# Designing a nanobody against an AraC family ligand binding domain

The target is a bacterial protein containing an AraC family ligand binding domain, and the sequence shown may be only one domain of it. The binder is a nanobody (VHH), numbered sequentially along its chain rather than by an antibody scheme.

Target sequence: MLNEPRFPQGVEVERWKGFIKPHRVGLELKMIAEGLSPFCWSNGPGYRYSPHRHSRTQILYVLEGSITFTLPDSQAEVELRIGDRLLLPANVLHSAVVGSQGVTCLDAER

Starting design: EVQLVESGGGTVQPGGSLRLSCEVSGTNFVINRMGWDRQAPGKQRELVATIFSNGRTDYADSVKGRFAISRDKDKNTVYLEMNNLKPEDTAVYYCDVSYSADEYSPAEESWGQGTQVTVSS

The two are predicted to dock like this:
């Protein structure tokens, strides 16, 4: 059984455990079943998102590629790969860098 | 980018009512969430009410039962009906929005310039 690492500042990561990689409709339905209203975004390799914070908790799934979040206040790094779920609490400062294959994410506020 | 224009603030006596509105305009955007924050003098900004694109609403405990948030889907306008107003509701009220420029853009947040609500005898 994999132990999920504990991330600081209330950040949670749930790794994908399926044998088959997820597809968009399946992840959207999963998020809708959680009560979320998902939207999709993507970017190319190496794209950098400047440090910022959101006023609401964010739930994010990686559909394609990868993205690494950095939490400057704790200096933690959180890499997300296909199927991984991030819970990012309200007001947590973060930046991100898109992986070498780009990234496509499904994202929602809780 | 979007522009937010709040209106409907003013001065009322305790127990009174006000209706705030906020129109969101701009080009090529999709609204993910609309809401209201407030900031009283010397206090930190706090969330008041939120309406999500799926229709779910959330309220701060201090306003639950007294305030109602709603949205006009056709005009990208959000409203806050404030009833049974109390002196502690005195604050600048800010409209807030979470939006995406297109399906390839992550959400961004924006706030209006605020509208003053004053509850005093």
């Amino acid at each position: 059984m994999l132990n999920e690492p504990r991330f600081p500042q209330g950040v949670e990561v749930e790794r994908w455990k399926g044998f088959i990689k997820p597809h968009r409709v399946g992840l959207e339905l999963k998020m809708i079943a959680e009560g979320l209203s998902p939207f999709c975004w993507s970017n190319g390799p190496g794209y950098r998102y400047s440090p910022h914070r959101h006023s609401r908790t964010q739930i994010l799934y990686v559909l394609e590629g990868s993205i690494t979040f950095t939490l400057p206040d704790s200096q933690a790094e959180v890499e997300l790969r296909i199927g991984d779920r991030l819970l990012l609490p309200a007001n947590v400062l973060h930046s991100a860098v898109v992986g070498s294959q780009g990234v496509t994410c499904l994202d929602a506020e809780r | 980018e979007v522009q937010l224009v709040e209106s409907g603030g003013g001065t009322v006596q305790p127990g009174g009512s006000l209706r705030l509105s906020c129109e969101v305009s701009g080009t090529n955007f999709v609204i993910n969430r609309m809401g209201w924050d407030r900031q009283a003098p010397g206090k930190q900004r706090e969330l008041v009410a939120t309406i999500f694109s799926n229709g779910r609403t959330d309220y701060a405990d201090s306003v639950k039962g007294r305030f109602a948030i709603s949205r006009d889907k056709d005009k990208n306008t959000v409203y806050l009906e404030m009833n049974n107003l109390k002196p502690e509701d005195t604050a600048v009220y800010y409209c807030d929005v979470s939006y995406s420029a297109d399906e390839y853009s992550p959400a961004e947040e924006s706030w209006g310039q605020g509208t003053q609500v004053t509850v005093s005898s």

The site on the target combines strand residues F39, C40, W41, S42, Y49 and E109 with loop residues G35 to S37, H54 to R56, and R110. All structures and binding outcomes here are computed predictions, not measurements. Substitutions always refer to the binder, and each design is made from the running best, initially the starting design.

## 1. A107D

Problem: Binder A107, in CDR3, rests against target F39. Is the A107D variant predicted to bind more strongly?

Solution: No, far more weakly. The model finds no reliable pose, probably because a charged carboxylate is costly to bury against an aromatic ring.

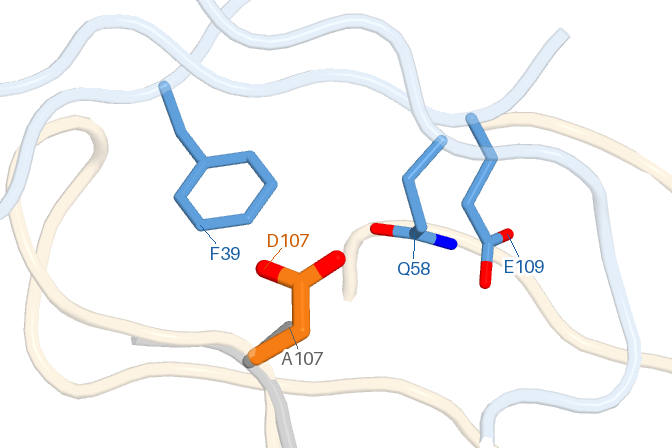
A107D laid onto the earlier pose near target F39, Q58 and E109, with the old side chain gray, the new one orange and target residues blue. Each close-up shows one of several predicted models, with close polar atoms joined by dashes; only those that persist from model to model count as bonds in the text.

## 2. Y104R

Problem: Binder Y104, in CDR3, grazes target W41 and S42. Is Y104R expected to keep, gain or lose binding?

Solution: It is likely to keep it, and the running best stands. R104 hydrogen bonds to target N43 and Y49 through its backbone, suggesting that the side chain matters little here.

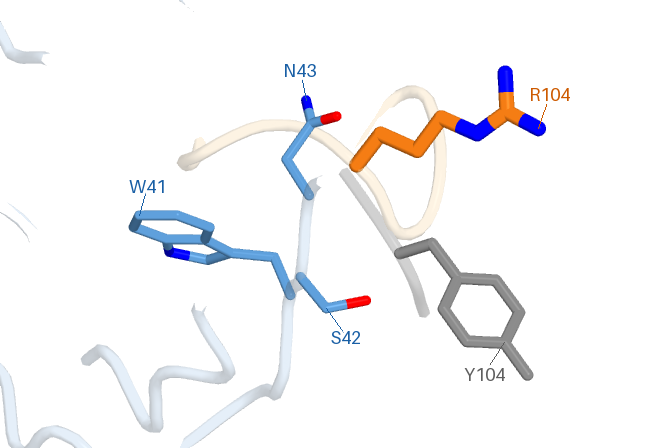
Y104R beside target W41, S42 and N43.

## 3. S105L

Problem: Binder S105, in CDR3, lightly touches target F39 and W41. Up, down or flat: predicted binding after S105L?

Solution: Flat, so serine stays. Leucine only skims target W41 and Y47, apparently burying too little surface to help.

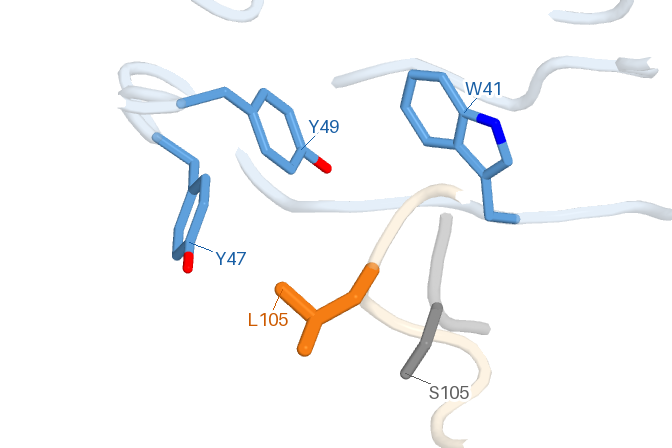
S105L beside target W41, Y47 and Y49.

## 4. E109D

Problem: Binder E109, in CDR3, lies against target H54 and S55 and hydrogen bonds to the S55 side chain and backbone, despite the nearby like charge of target E109. Does E109D give the target a stronger predicted partner than the running best?

Solution: No, a weaker one, with an uncertain pose. Aspartate keeps the charge but is one carbon shorter, so it may fall short of those hydrogen bonds.

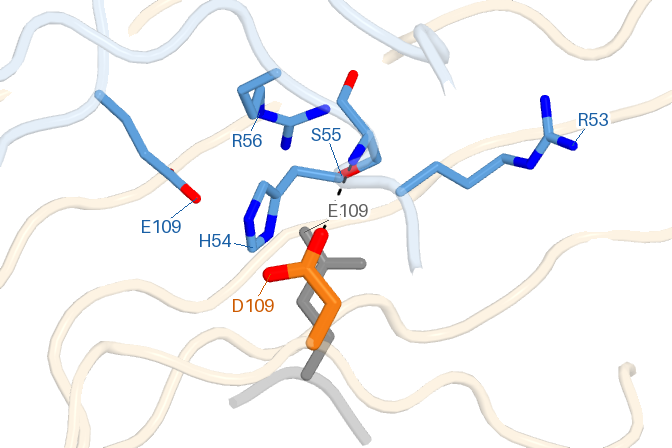
E109D beside target R53, H54, S55, R56 and E109.

## 5. N32D

Problem: Binder N32, in CDR1, sits against target F39. Is the N32D variant a stronger binder in the model?

Solution: No, a far weaker one, and it cannot be placed with confidence. The shape hardly changes, so the likely cause is negative charge beside the electron-rich ring, as with A107D.

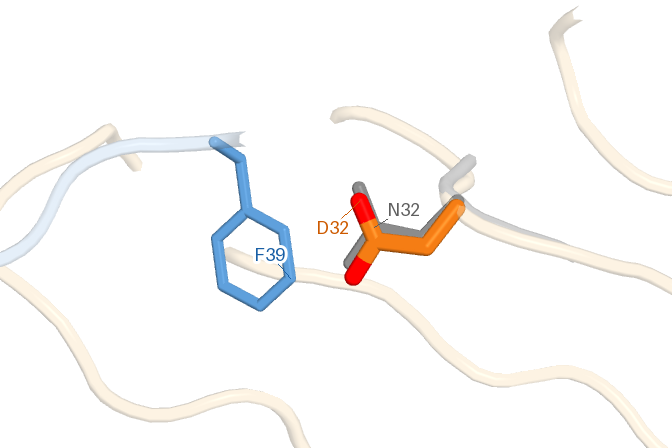
N32D laid onto the earlier pose beside target F39.

## 6. A101R and E103A

Problem: In CDR3, binder A101 has no consistent target contact, while E103 brushes target C40 and W41. Should A101R with E103A be expected to keep, gain or lose binding?

Solution: The pair is likely to gain binding, and both substitutions enter the running best. R101 also makes no lasting contact, while A103 forms a backbone-to-backbone hydrogen bond with target S42. Binder D37 gains a salt bridge to target R56, and binder R33 loses its packing against target E109. The loop may sit better or benefit from its more positive charge, but neither substitution can be credited alone.

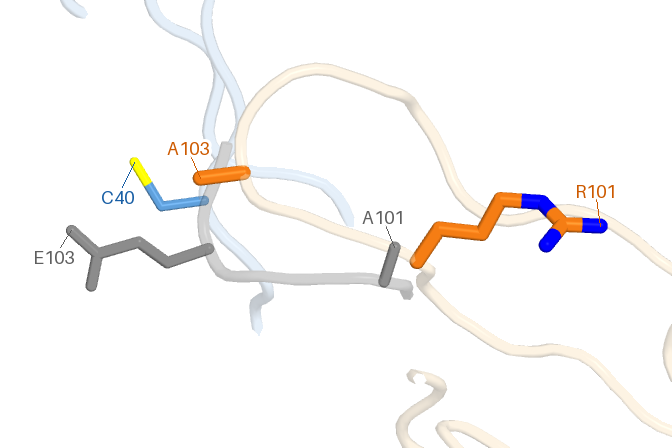
E103A and A101R, with target C40.

## 7. S98A

Problem: Binder S98, in CDR3, just reaches target E109. Does predicted binding go up, go down or stay flat after S98A?

Solution: Up, and S98A is carried forward. Alanine makes the same faint contact, so the contacts do not explain the gain.

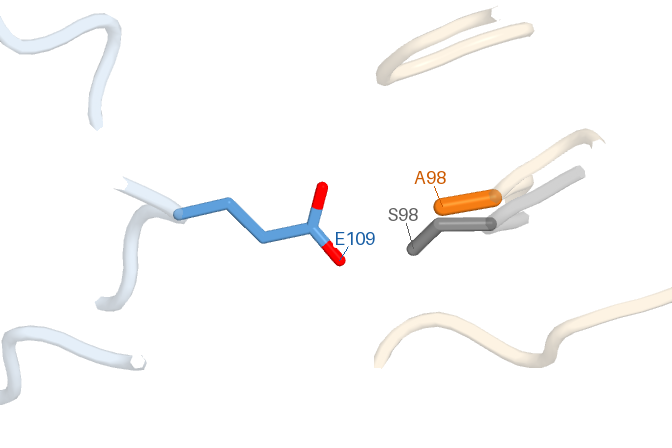
S98A beside target E109.

## 8. F52I

Problem: In the running best, binder F52, in CDR2, presses against target E109. Does F52I make a stronger predicted partner?

Solution: No, a far weaker one. Isoleucine only grazes target G35, and binder N54 loses its packing against target S37. Hydrophobicity alone seems insufficient without the ring's reach and flat shape.

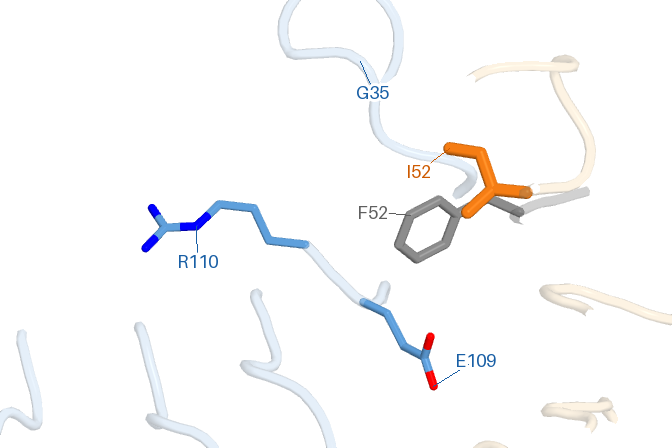
F52I beside target G35, E109 and R110.

## 9. D58Y

Problem: Binder D58, in CDR2, has no regular contact with the target. Is the D58Y variant predicted to be a stronger binder?

Solution: No, it is weaker. Tyrosine finds no regular partner either, although binder W111 now meets target S55. The contacts leave this loss unexplained.

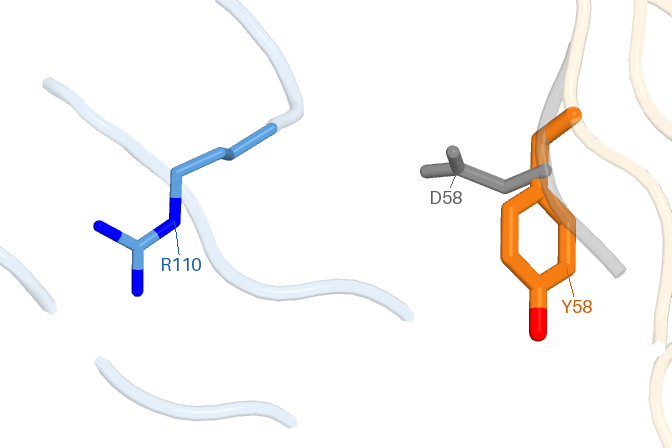
D58Y with target R110.

## 10. F52E

Problem: The ring of binder F52 lies against target E109. Is F52E expected to keep, gain or lose binding?

Solution: It is likely to lose a great deal, and no dependable pose emerges. As with isoleucine, the ring's packing is presumably lost, and glutamate may also repel target E109.

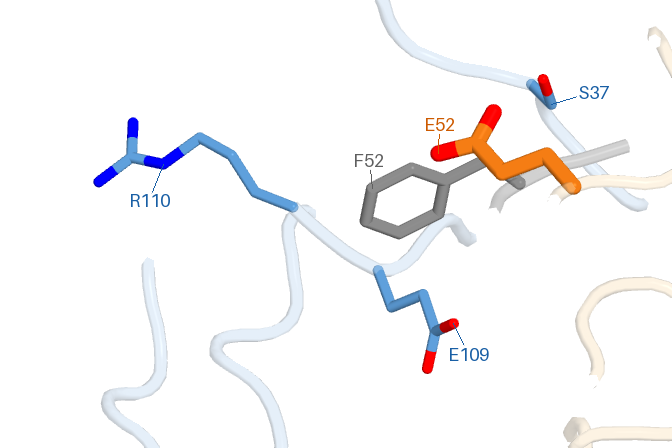
F52E beside target S37, E109 and R110.

## 11. R33L and A103G

Problem: Binder R33, in CDR1, forms a salt bridge with target E109, hydrogen bonds to target S55 and lies along target R56 despite their like charges. Binder A103 now only brushes target C40 and W41. Up, down or flat: predicted binding after R33L with A103G?

Solution: Far down. L33 fits against target R56 and E109 but makes neither polar bond, while G103 keeps its light contacts. Binder F52 and N54 lose their packing, though binder E109 no longer sits near target E109. Losing arginine's bonds is a plausible cause, but glycine may also loosen CDR3.

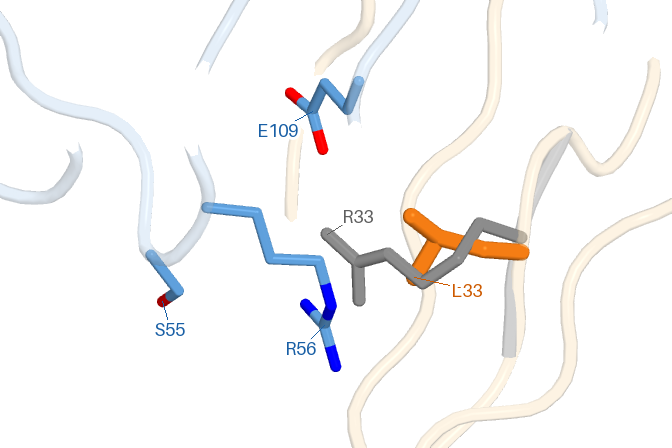
R33L beside target S55, R56 and E109.

## 12. N54S and S105P

Problem: Binder N54, in CDR2, rests against target S37, and binder S105 skims target F39 and W41. Do N54S and S105P together give a stronger predicted partner?

Solution: No, a far weaker one, with no trustworthy pose. Serine may lose the S37 contact, or proline may distort a backbone that tolerates leucine. The two effects cannot be separated.

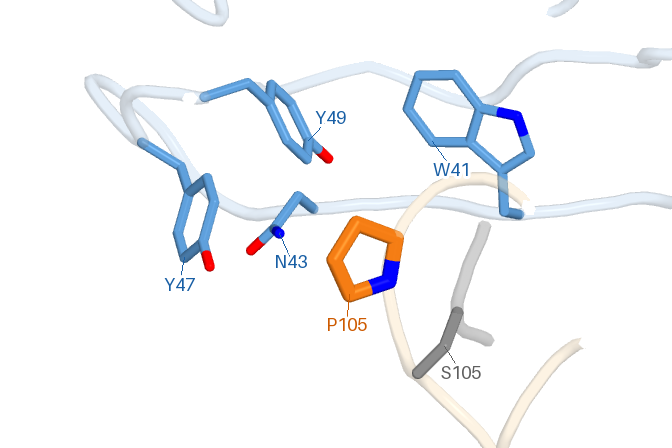
S105P beside target W41, N43, Y47 and Y49.

## 13. R56S

Problem: Binder R56, in CDR2, hydrogen bonds to the backbone of target G35. Is the R56S variant modelled as a stronger binder?

Solution: No, a weaker one. Serine holds no consistent contact, probably because it is too short to reach that backbone.

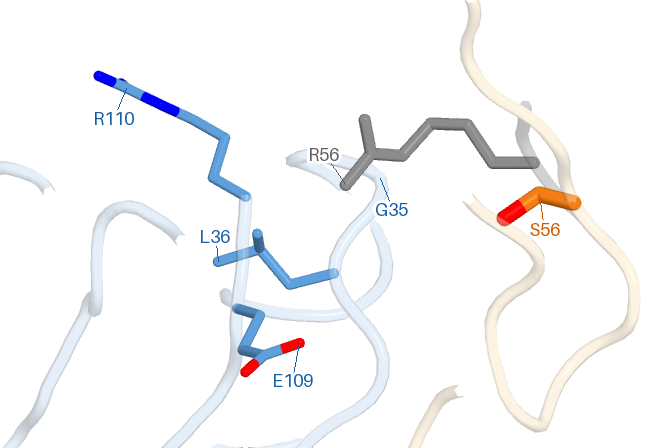
R56S with target G35, L36, E109 and R110.

## 14. G35S

Problem: Binder G35, in CDR1, makes glancing contact with target R56. Is G35S expected to keep, gain or lose binding?

Solution: It is likely to lose heavily. Serine touches target R56 just as lightly, but binder F52 loses its packing against target E109. Even a small side chain may crowd this spot and shift the interface.

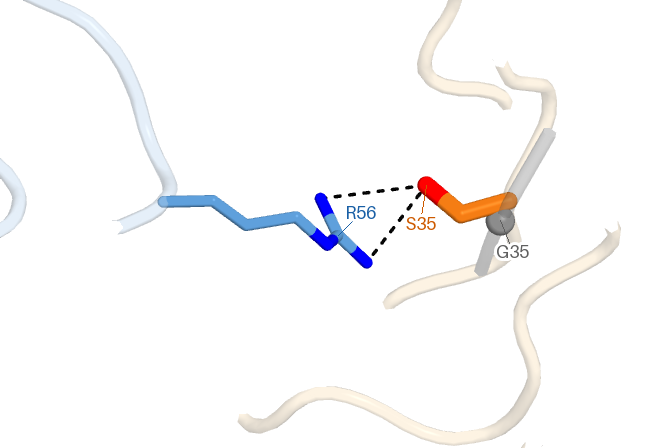
G35S beside target R56.

## 15. R33E

Problem: Binder R33 pairs with target E109, hydrogen bonds to target S55 and flanks target R56. Up, down or flat: predicted binding after R33E?

Solution: Sharply down, and the model settles on no convincing pose. Glutamate could attract target R56, but it would replace the salt bridge to target E109 with repulsion. Together with the leucine design, this suggests that arginine's polar bonds outweigh its like-charge cost.

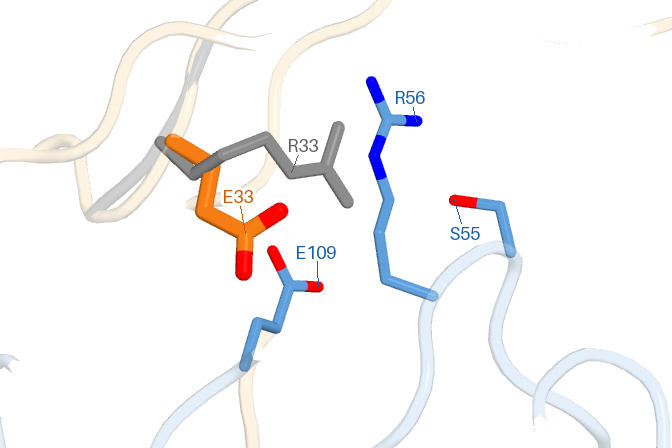
R33E laid onto the earlier pose beside target S55, R56 and E109.

## 16. N32R

Problem: In the running best, binder N32 touches target F39 only lightly. Does N32R give the target a stronger predicted partner?

Solution: Yes, a far stronger one, which becomes the running best. Arginine lies firmly against F39. Its length and a possible cation–π attraction would suit the ring, which also fits the loss with negatively charged aspartate.

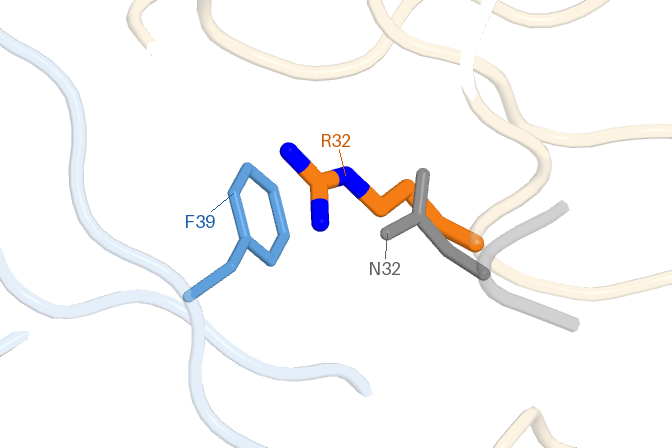
N32R beside target F39.

## 17. R32P and P106N

Problem: Binder R32 lies against target F39, and binder P106, in CDR3, nestles against target W41 and Y49. Is the variant with R32P and P106N predicted to bind more strongly?

Solution: No, far more weakly, and its placement is unreliable. Proline at 32 lacks arginine's reach and charge, while asparagine at 106 replaces a rigid nonpolar ring. Either or both could be responsible.

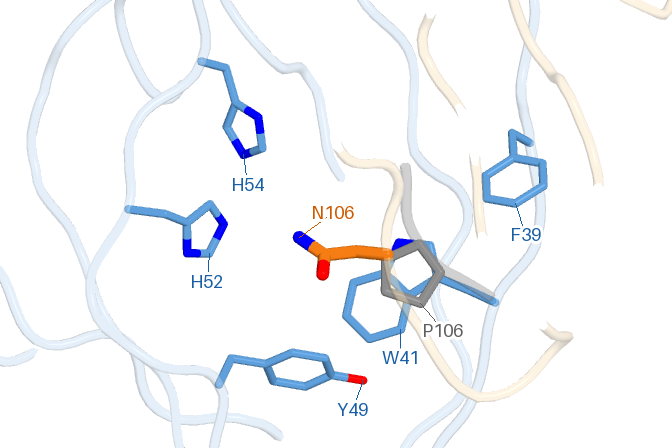
P106N beside target F39, W41, Y49, H52 and H54.

## 18. E109S

Problem: Binder E109 contacts target H54 and hydrogen bonds to the side chain and backbone of target S55, close to target E109. Is E109S expected to keep, gain or lose binding?

Solution: It is likely to lose binding. Serine retains only the bond to the S55 backbone. Binder D96 gains a hydrogen bond to target S55, but binder T50 loses its packing against target R56. As with aspartate, lost reach seems to be the problem, and removing the like charge does not make up for it.

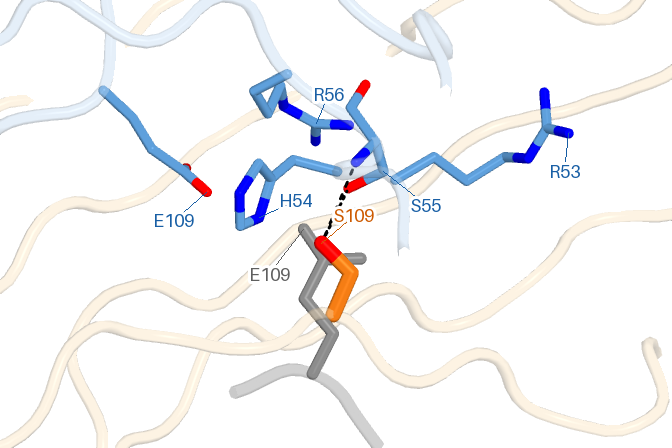
E109S beside target R53, H54, S55, R56 and E109.

## 19. T50G

Problem: Binder T50, in CDR2, touches and hydrogen bonds to target R56. Up, down or flat: predicted binding after T50G?

Solution: Flat, so threonine stays. Glycine scarcely meets target R56, which loses its salt bridges to binder D37 and D96 but gains one to binder D58 and packs against binder F52. These new partners probably compensate.

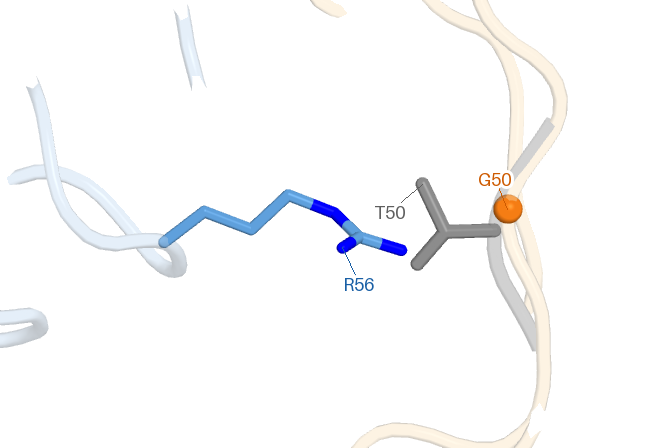
T50G beside target R56.

## The overall best design

Design 16 is the overall best, carrying N32R, S98A, A101R and E103A. It is predicted to bind far better than the starting design, and its modelled interface is confident.

Final design: EVQLVESGGGTVQPGGSLRLSCEVSGTNFVIRRMGWDRQAPGKQRELVATIFSNGRTDYADSVKGRFAISRDKDKNTVYLEMNNLKPEDTAVYYCDVAYSRDAYSPAEESWGQGTQVTVSS

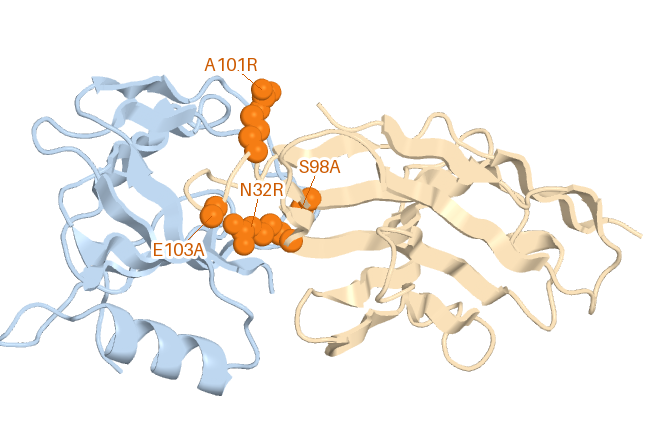
The final complex, with the target pale blue, the binder pale orange and side chains that differ from the start as orange spheres.

## What this target wants from a binder

At the target's aromatic patch, the predictions favor arginine at binder position 32 against F39, and disfavor aspartate at binder 32 or 107. Binder P106 covers target W41 and Y49, though it is never changed alone.

Around target E109, they favor binder R33 for its salt bridge and binder F52 for its ring. Long polar side chains suit the loops, with binder E109 reaching target S55 and binder R56 reaching the backbone of target G35. Binder S53 and N54 meet target S37. Target R56 pairs with binder D37 and D96 and appears able to switch partners.

The predictions also favor keeping binder G35 and D58, along with A98 and the R101 and A103 pair, for reasons that are less clear. Y104R, S105L and T50G are each tolerated without gain. The changes to avoid are acids facing target F39, glutamate at binder 33 or 52, loss of the ring at binder 52, shorter side chains at binder 56 or 109, and added bulk at binder 35.